# Tuning a nanobody against signal peptidase I

The surface this nanobody covered on signal peptidase I from Paenibacillaceae was a set of beta strands and neighbouring loops. It offered exposed backbone for hydrogen bonding, a hydrophobic patch and a scattering of charged side chains.

Target sequence: MNAISALLILLTVLFGNPTEKTFIIDGPSMSPTINHGDRVMVNTELNDRIGKDDIIIFEQDDKSFCKRVIGIEGDHIETVGTQIRVNGKERYQSEAQIGKDTDITLQKDEFYVIGDNLDNSLDSRTYGPIKRSQIIGKVTSVMKMTNTNRIEEKRP

Starting nanobody: EVQLVESGGGLVQPGGSLRLSCTASGMISRINVMGWYRQAPGNQRELAATISSGGSTKYADSVKGRFTISRDKNTVYLQMNSLKPEDTAVYYCHLIERLSDELAAEYWGQGTQVTVSS

Folding the sequences together gives this model.
């Protein structure tokens, strides 16, 4: 897991690194780890390894999203009611059931993703695992929203 | 990849005018906001002006009445009138692209220098 930490906001926007891109999180699904209005720095190098607990940017249905990887190739994912088990261990619990009960073993190049805001996230519990080819990059740091970098117009 | 190409900076005397332009190139699905930020030496980058896809504008208090932002498709302009020495800064073009209900991409230009000096 790359450090997702409360990084002191550089009051200037990071420039000039061609393998890093800045994205702005505009929704609640990764709260409180990444809040609405926060910026994330993303390493877009395609050969980078994606592991459990990484936060990634990926494409799904011609849109881009930010979620946490909780399962990779070979992992056994079970969702039973509000419980999410990884390799037989209870790791996550939502307040309400999201999606149907499932029982899958992740195949080559499959990743299971969820939002840290378990009850307010559309993720693999609904649409299943994503493929490596859908992954744009890995979040390497979080920049907290400040008055000087606040998005003035936002969200639908 | 989206790139922002800025022009129009330069040296001008107090009371003068400059017009900055910035054109976004590349494949852009939906521009949410375009704008200009500025950074004087030793200072933090700060908002100068923004314009939304719907045409709404916002200005820093220090430039209201003197600066006018406008947009034509993928090009944003900043008309800067009655320039003062305190307007001296590198001006950066800024663009927010909507990627989904949950995510936007942020782009910055390389900056263009504006110097207001006698």

All structures and binding outcomes here were predicted by computer, not measured. Residues are numbered sequentially along each chain, not by an antibody scheme.

The starting binder made most of its contacts through CDR3. Its L99, L103 and A105 lay against target F23, while its R98, E102 and E106 formed salt bridges with target D26, K67 and R39, respectively. Each mutant was built on and compared with the best design so far, the incumbent.

## 1. S52R/E102V

S52R/E102V was expected to be a much weaker binder and was dropped. Binder S52, in CDR2, had no stable contact. Binder E102, in CDR3, had paired with target K67, hydrogen-bonded to S29 and the D26 backbone, and rested on F65. Valine cannot make those polar side-chain bonds, a plausible cause, but the mutant could not be placed reliably and the two changes cannot be separated.

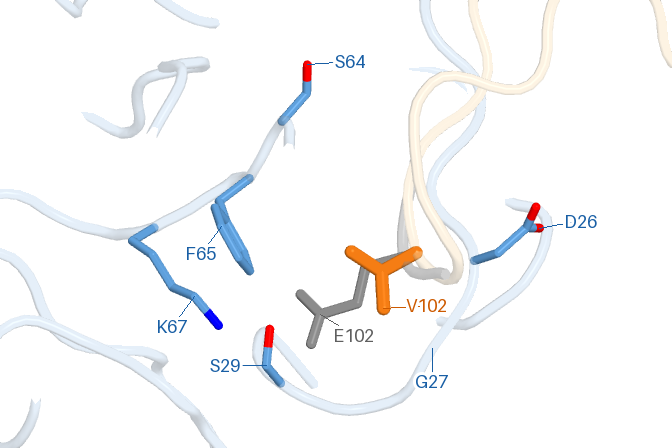
E102V with target D26, G27, S29, S64, F65 and K67, showing the old side chain in gray, the new one in orange and target residues in blue. Each close-up shows one of several predicted models, with close polar atoms joined by dashes; the text counts only contacts that most of the models share.

## 2. K58Y

K58Y, in CDR2, left predicted affinity about the same, so the incumbent stayed. The lysine had leaned on target E152, whereas the tyrosine found no lasting partner and the binder shifted. That contact appeared dispensable.

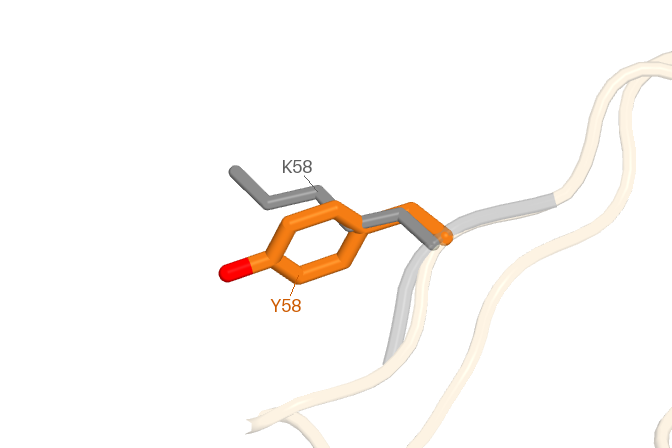
K58Y, with the old binder laid onto the new pose and no target residue near enough to draw.

## 3. L103W

L103W was expected to hurt badly and was rejected. This CDR3 leucine had nestled among target F23, I57, S64 and F65. With tryptophan, no dependable binding pose emerged. Its double ring was probably too bulky for a hydrophobic hollow that accommodated leucine.

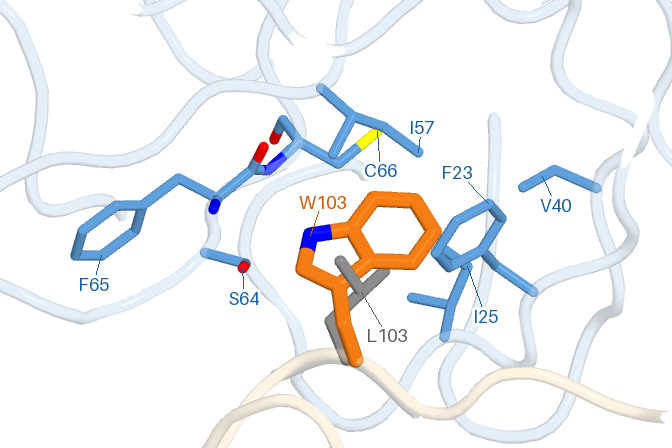
L103W with target F23, I25, V40, I57, S64, F65 and C66.

## 4. S52N/E102D

Predicted affinity was lower for S52N/E102D, and neither change was kept. Binder N52 only grazed target E152 and E153. Binder D102 retained the glutamate's partners and added a hydrogen bond to the target C66 backbone. However, the pose moved, binder A105 left target F23, and binder E106 lost its backbone bond to target T22. Reaching the same partners with a shorter acid may have pulled the loop out of place.

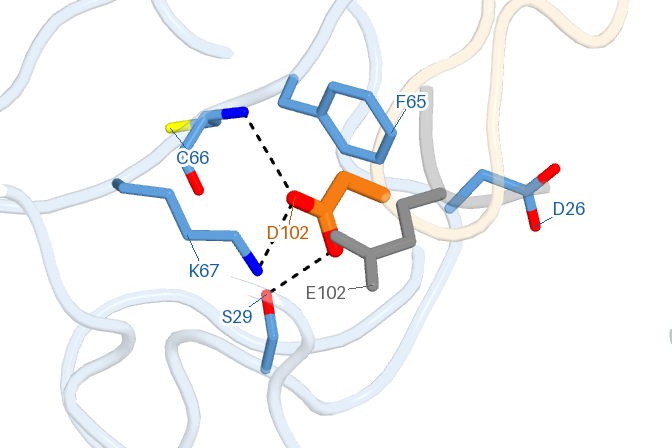
E102D with target D26, S29, F65, C66 and K67.

## 5. S52N

S52N alone was expected to make little difference and was not adopted. Unlike the serine, the asparagine settled against target E153, and binder N32 also gained packing and a hydrogen bond there, to no evident benefit. This pointed to E102D as the likely liability in the previous mutant.

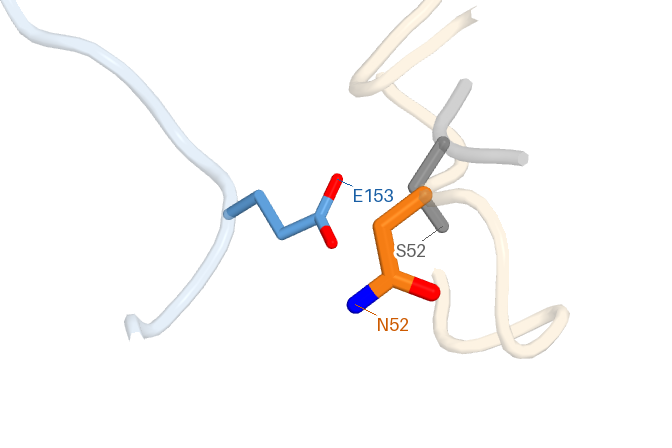
S52N with target E153.

## 6. R98H/L99Q

The CDR3 mutant R98H/L99Q was expected to be a weaker binder and was set aside. Histidine, shorter and mostly uncharged, lost the arginine's salt bridge and packing with target D26. Glutamine preserved the leucine's contacts with target F23 and S64 and added a hydrogen bond to S64, while binder L103 picked up target I25. Either the missing charge pair or a polar amide beside the F23 ring could have been the cost.

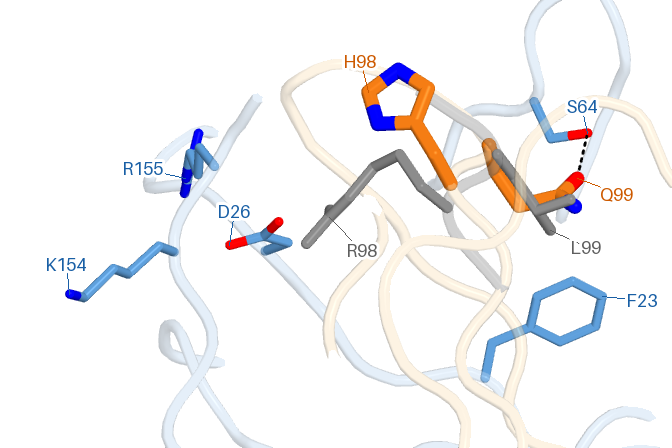
R98H and L99Q with target F23, D26, S64, K154 and R155.

## 7. S53N/A104T

With S53N/A104T, predicted affinity was far lower, and the incumbent stood. Binder S53, in CDR2, had no regular partner, and binder A104, in CDR3, had bonded backbone to backbone with target I24. The mutant gave no trustworthy pose, so the contacts could not show which change was responsible.

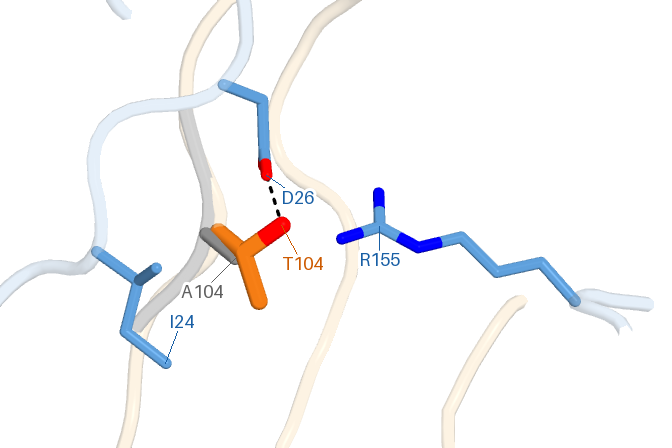
A104T with target I24, D26 and R155.

## 8. A105N

A105N was expected to hurt and was discarded. The CDR3 alanine had sat against target F23, but asparagine merely brushed F23 and T22. Backbone hydrogen bonds from binder L99 to target S64 and from binder E106 to target T22 also disappeared. A small nonpolar side chain here probably let the loop lie close to the target's strands.

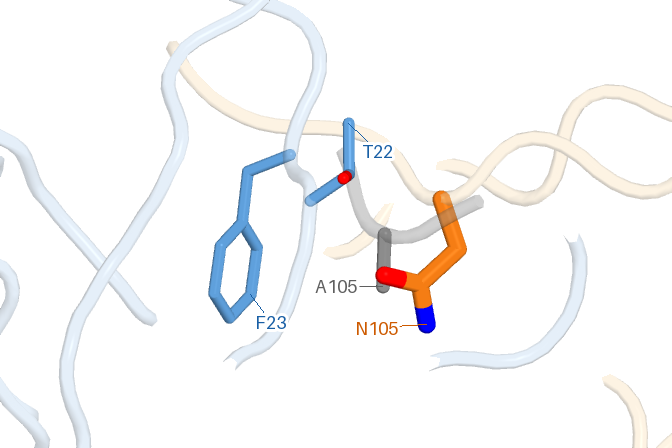
A105N with target T22 and F23.

## 9. R30S

R30S was expected to be a stronger binder and became the incumbent. Neither residue at this CDR1 position made a persistent contact, but the binder repositioned and its E1 gained a salt bridge with target K21. Any benefit was presumably indirect.

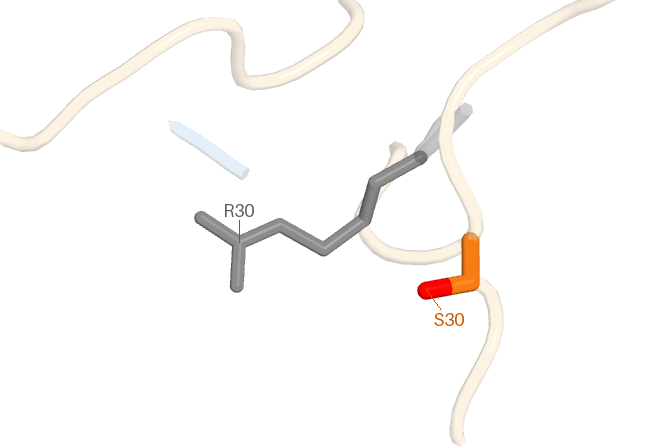
R30S, with no target residue close enough to draw.

## 10. A104L

Adding A104L was expected to help, and it was carried forward with R30S. Leucine kept the backbone bond to target I24 and laid its side chain across I24 and D26. The pose shifted, and binder I96 gave up its own contact with I24. Covering that hydrophobic residue from position 104 likely supplied the gain. Size alone was therefore unlikely to explain the earlier threonine-containing mutant, though threonine's polarity or branching might have mattered.

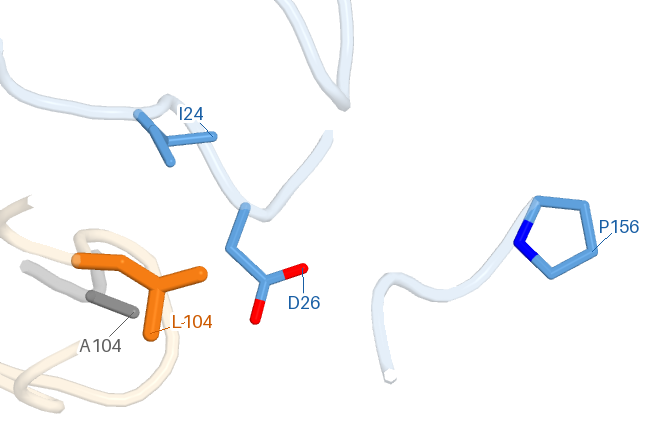
A104L with target I24, D26 and P156.

## 11. S52T

Predicted affinity was essentially unchanged by S52T, leaving R30S/A104L as the incumbent. Threonine reached target E153, which serine had not, and binder E106 gained packing against target T22. As with asparagine, touching E153 seemed to be worth little.

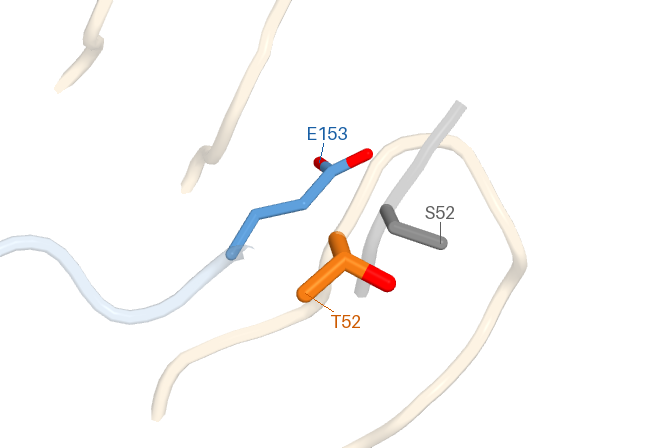
S52T with target E153.

## 12. E102D/L103M

E102D/L103M was expected to be a far weaker binder and went no further. Aspartate held on to target K67 and the D26 backbone but lost S29 and F65. Methionine kept the leucine's neighbours and also reached target C66. Elsewhere, binder S100 came off target F65, and binder E106 lost its backbone bond to target T22, as in the other E102D mutant. The shorter acid was again a suspect, although methionine may have contributed.

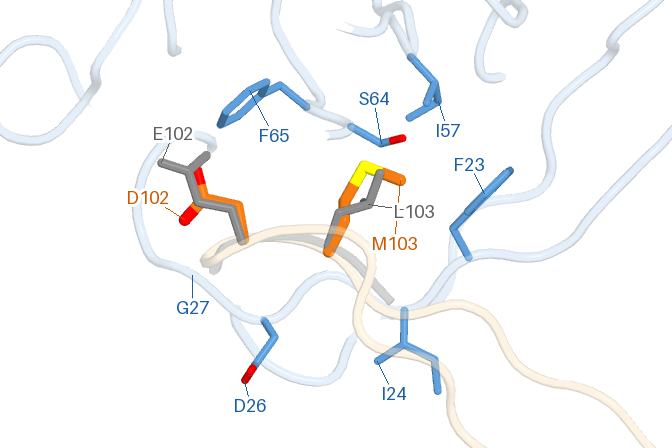
E102D and L103M with target F23, I24, D26, G27, I57, S64 and F65.

## 13. E102G

E102G was expected to hurt severely and was not kept. Without a side chain, the position lost target K67, S29 and F65, retaining only its backbone bond to D26. Binder L99 also let go of target S64, and binder S100 of target F65. The glutamate seemed to anchor this part of CDR3, and glycine's flexibility may have compounded its loss.

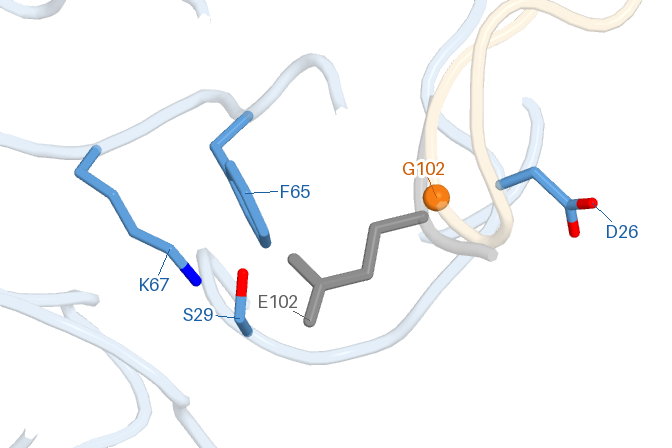
E102G with target D26, S29, F65 and K67.

## 14. E102H

For E102H, predicted affinity was much lower, so the incumbent remained. Histidine still met target F65 and the D26 backbone, but the bonds to K67 and S29 were gone. In the shifted pose, binder S100 and L103 left target F65, and binder L99 lost its backbone bond to target S64. Filling the space was apparently no substitute for a well-placed negative charge.

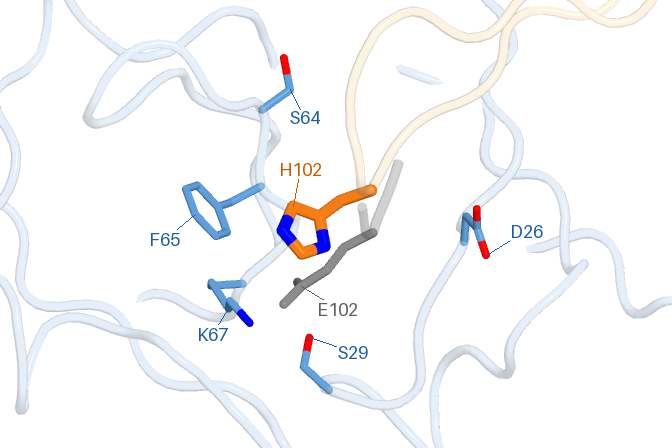
E102H with target D26, S29, S64, F65 and K67.

## 15. V33S/S52T

V33S/S52T was expected to be a stronger binder and took over as incumbent. Binder V33, in CDR1, had rested on target E153, whereas neither S33 nor T52 held a steady contact. Since S52T alone had been neutral on the same incumbent, V33S probably mattered, by itself or together with T52. Removing a nonpolar group from beside a charged one may have helped, but no new contact explained the gain.

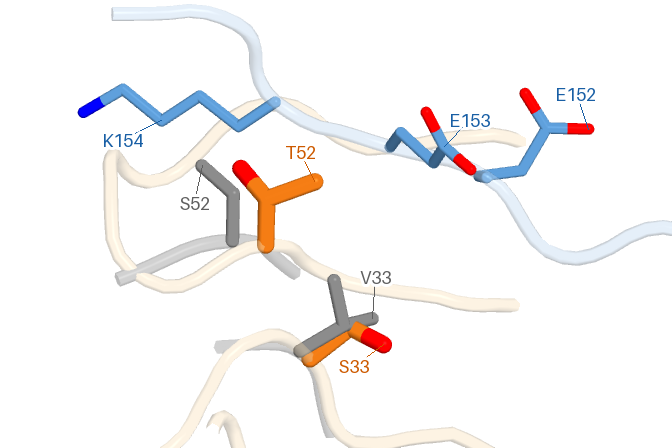
V33S and S52T with target E152, E153 and K154.

## The final design and what this target wants

The best design overall was R30S/V33S/S52T/A104L, with a confidently modelled interface and much higher predicted affinity than the starting nanobody.

Final sequence: EVQLVESGGGLVQPGGSLRLSCTASGMISSINSMGWYRQAPGNQRELAATITSGGSTKYADSVKGRFTISRDKNTVYLQMNSLKPEDTAVYYCHLIERLSDELLAEYWGQGTQVTVSS

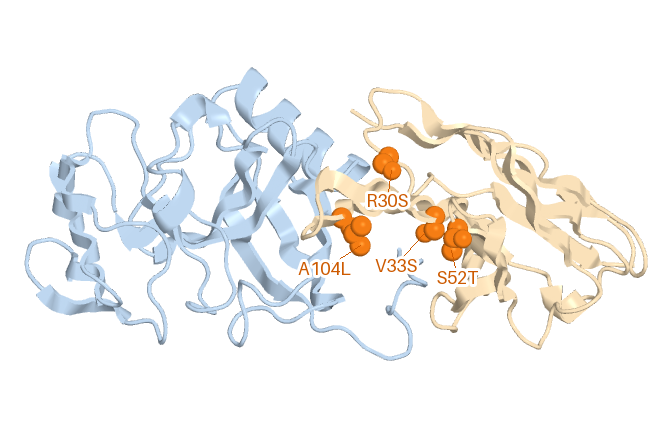
The whole final complex, with the target in pale blue, the binder in pale orange and side chains that differ from the start as orange spheres.

The predictions favored a CDR3 lying close along the target, with binder positions 99, 102, 104 and 106 bonded backbone to backbone with target S64, D26, I24 and T22. Glutamate was the preferred residue at 102, seemingly having both the charge and the reach for target K67 and S29. Leucine suited position 103, among target F23, I57 and F65, and position 104, over target I24. Alanine suited 105, against target F23.

The predictions also favored keeping binder R98 and L99, tested only as a pair, facing target D26 and F23. Binder S100 against target K63 and F65, and binder E106 paired with target R39, remained in the final interface but were never varied.

In CDR1, serines at 30 and 33 accompanied predicted gains without steady contacts of their own, while added contacts with target E153 brought none. The predictions argued against shortening or neutralizing binder E102, putting a bulky aromatic at 103, or placing a larger polar side chain at 105.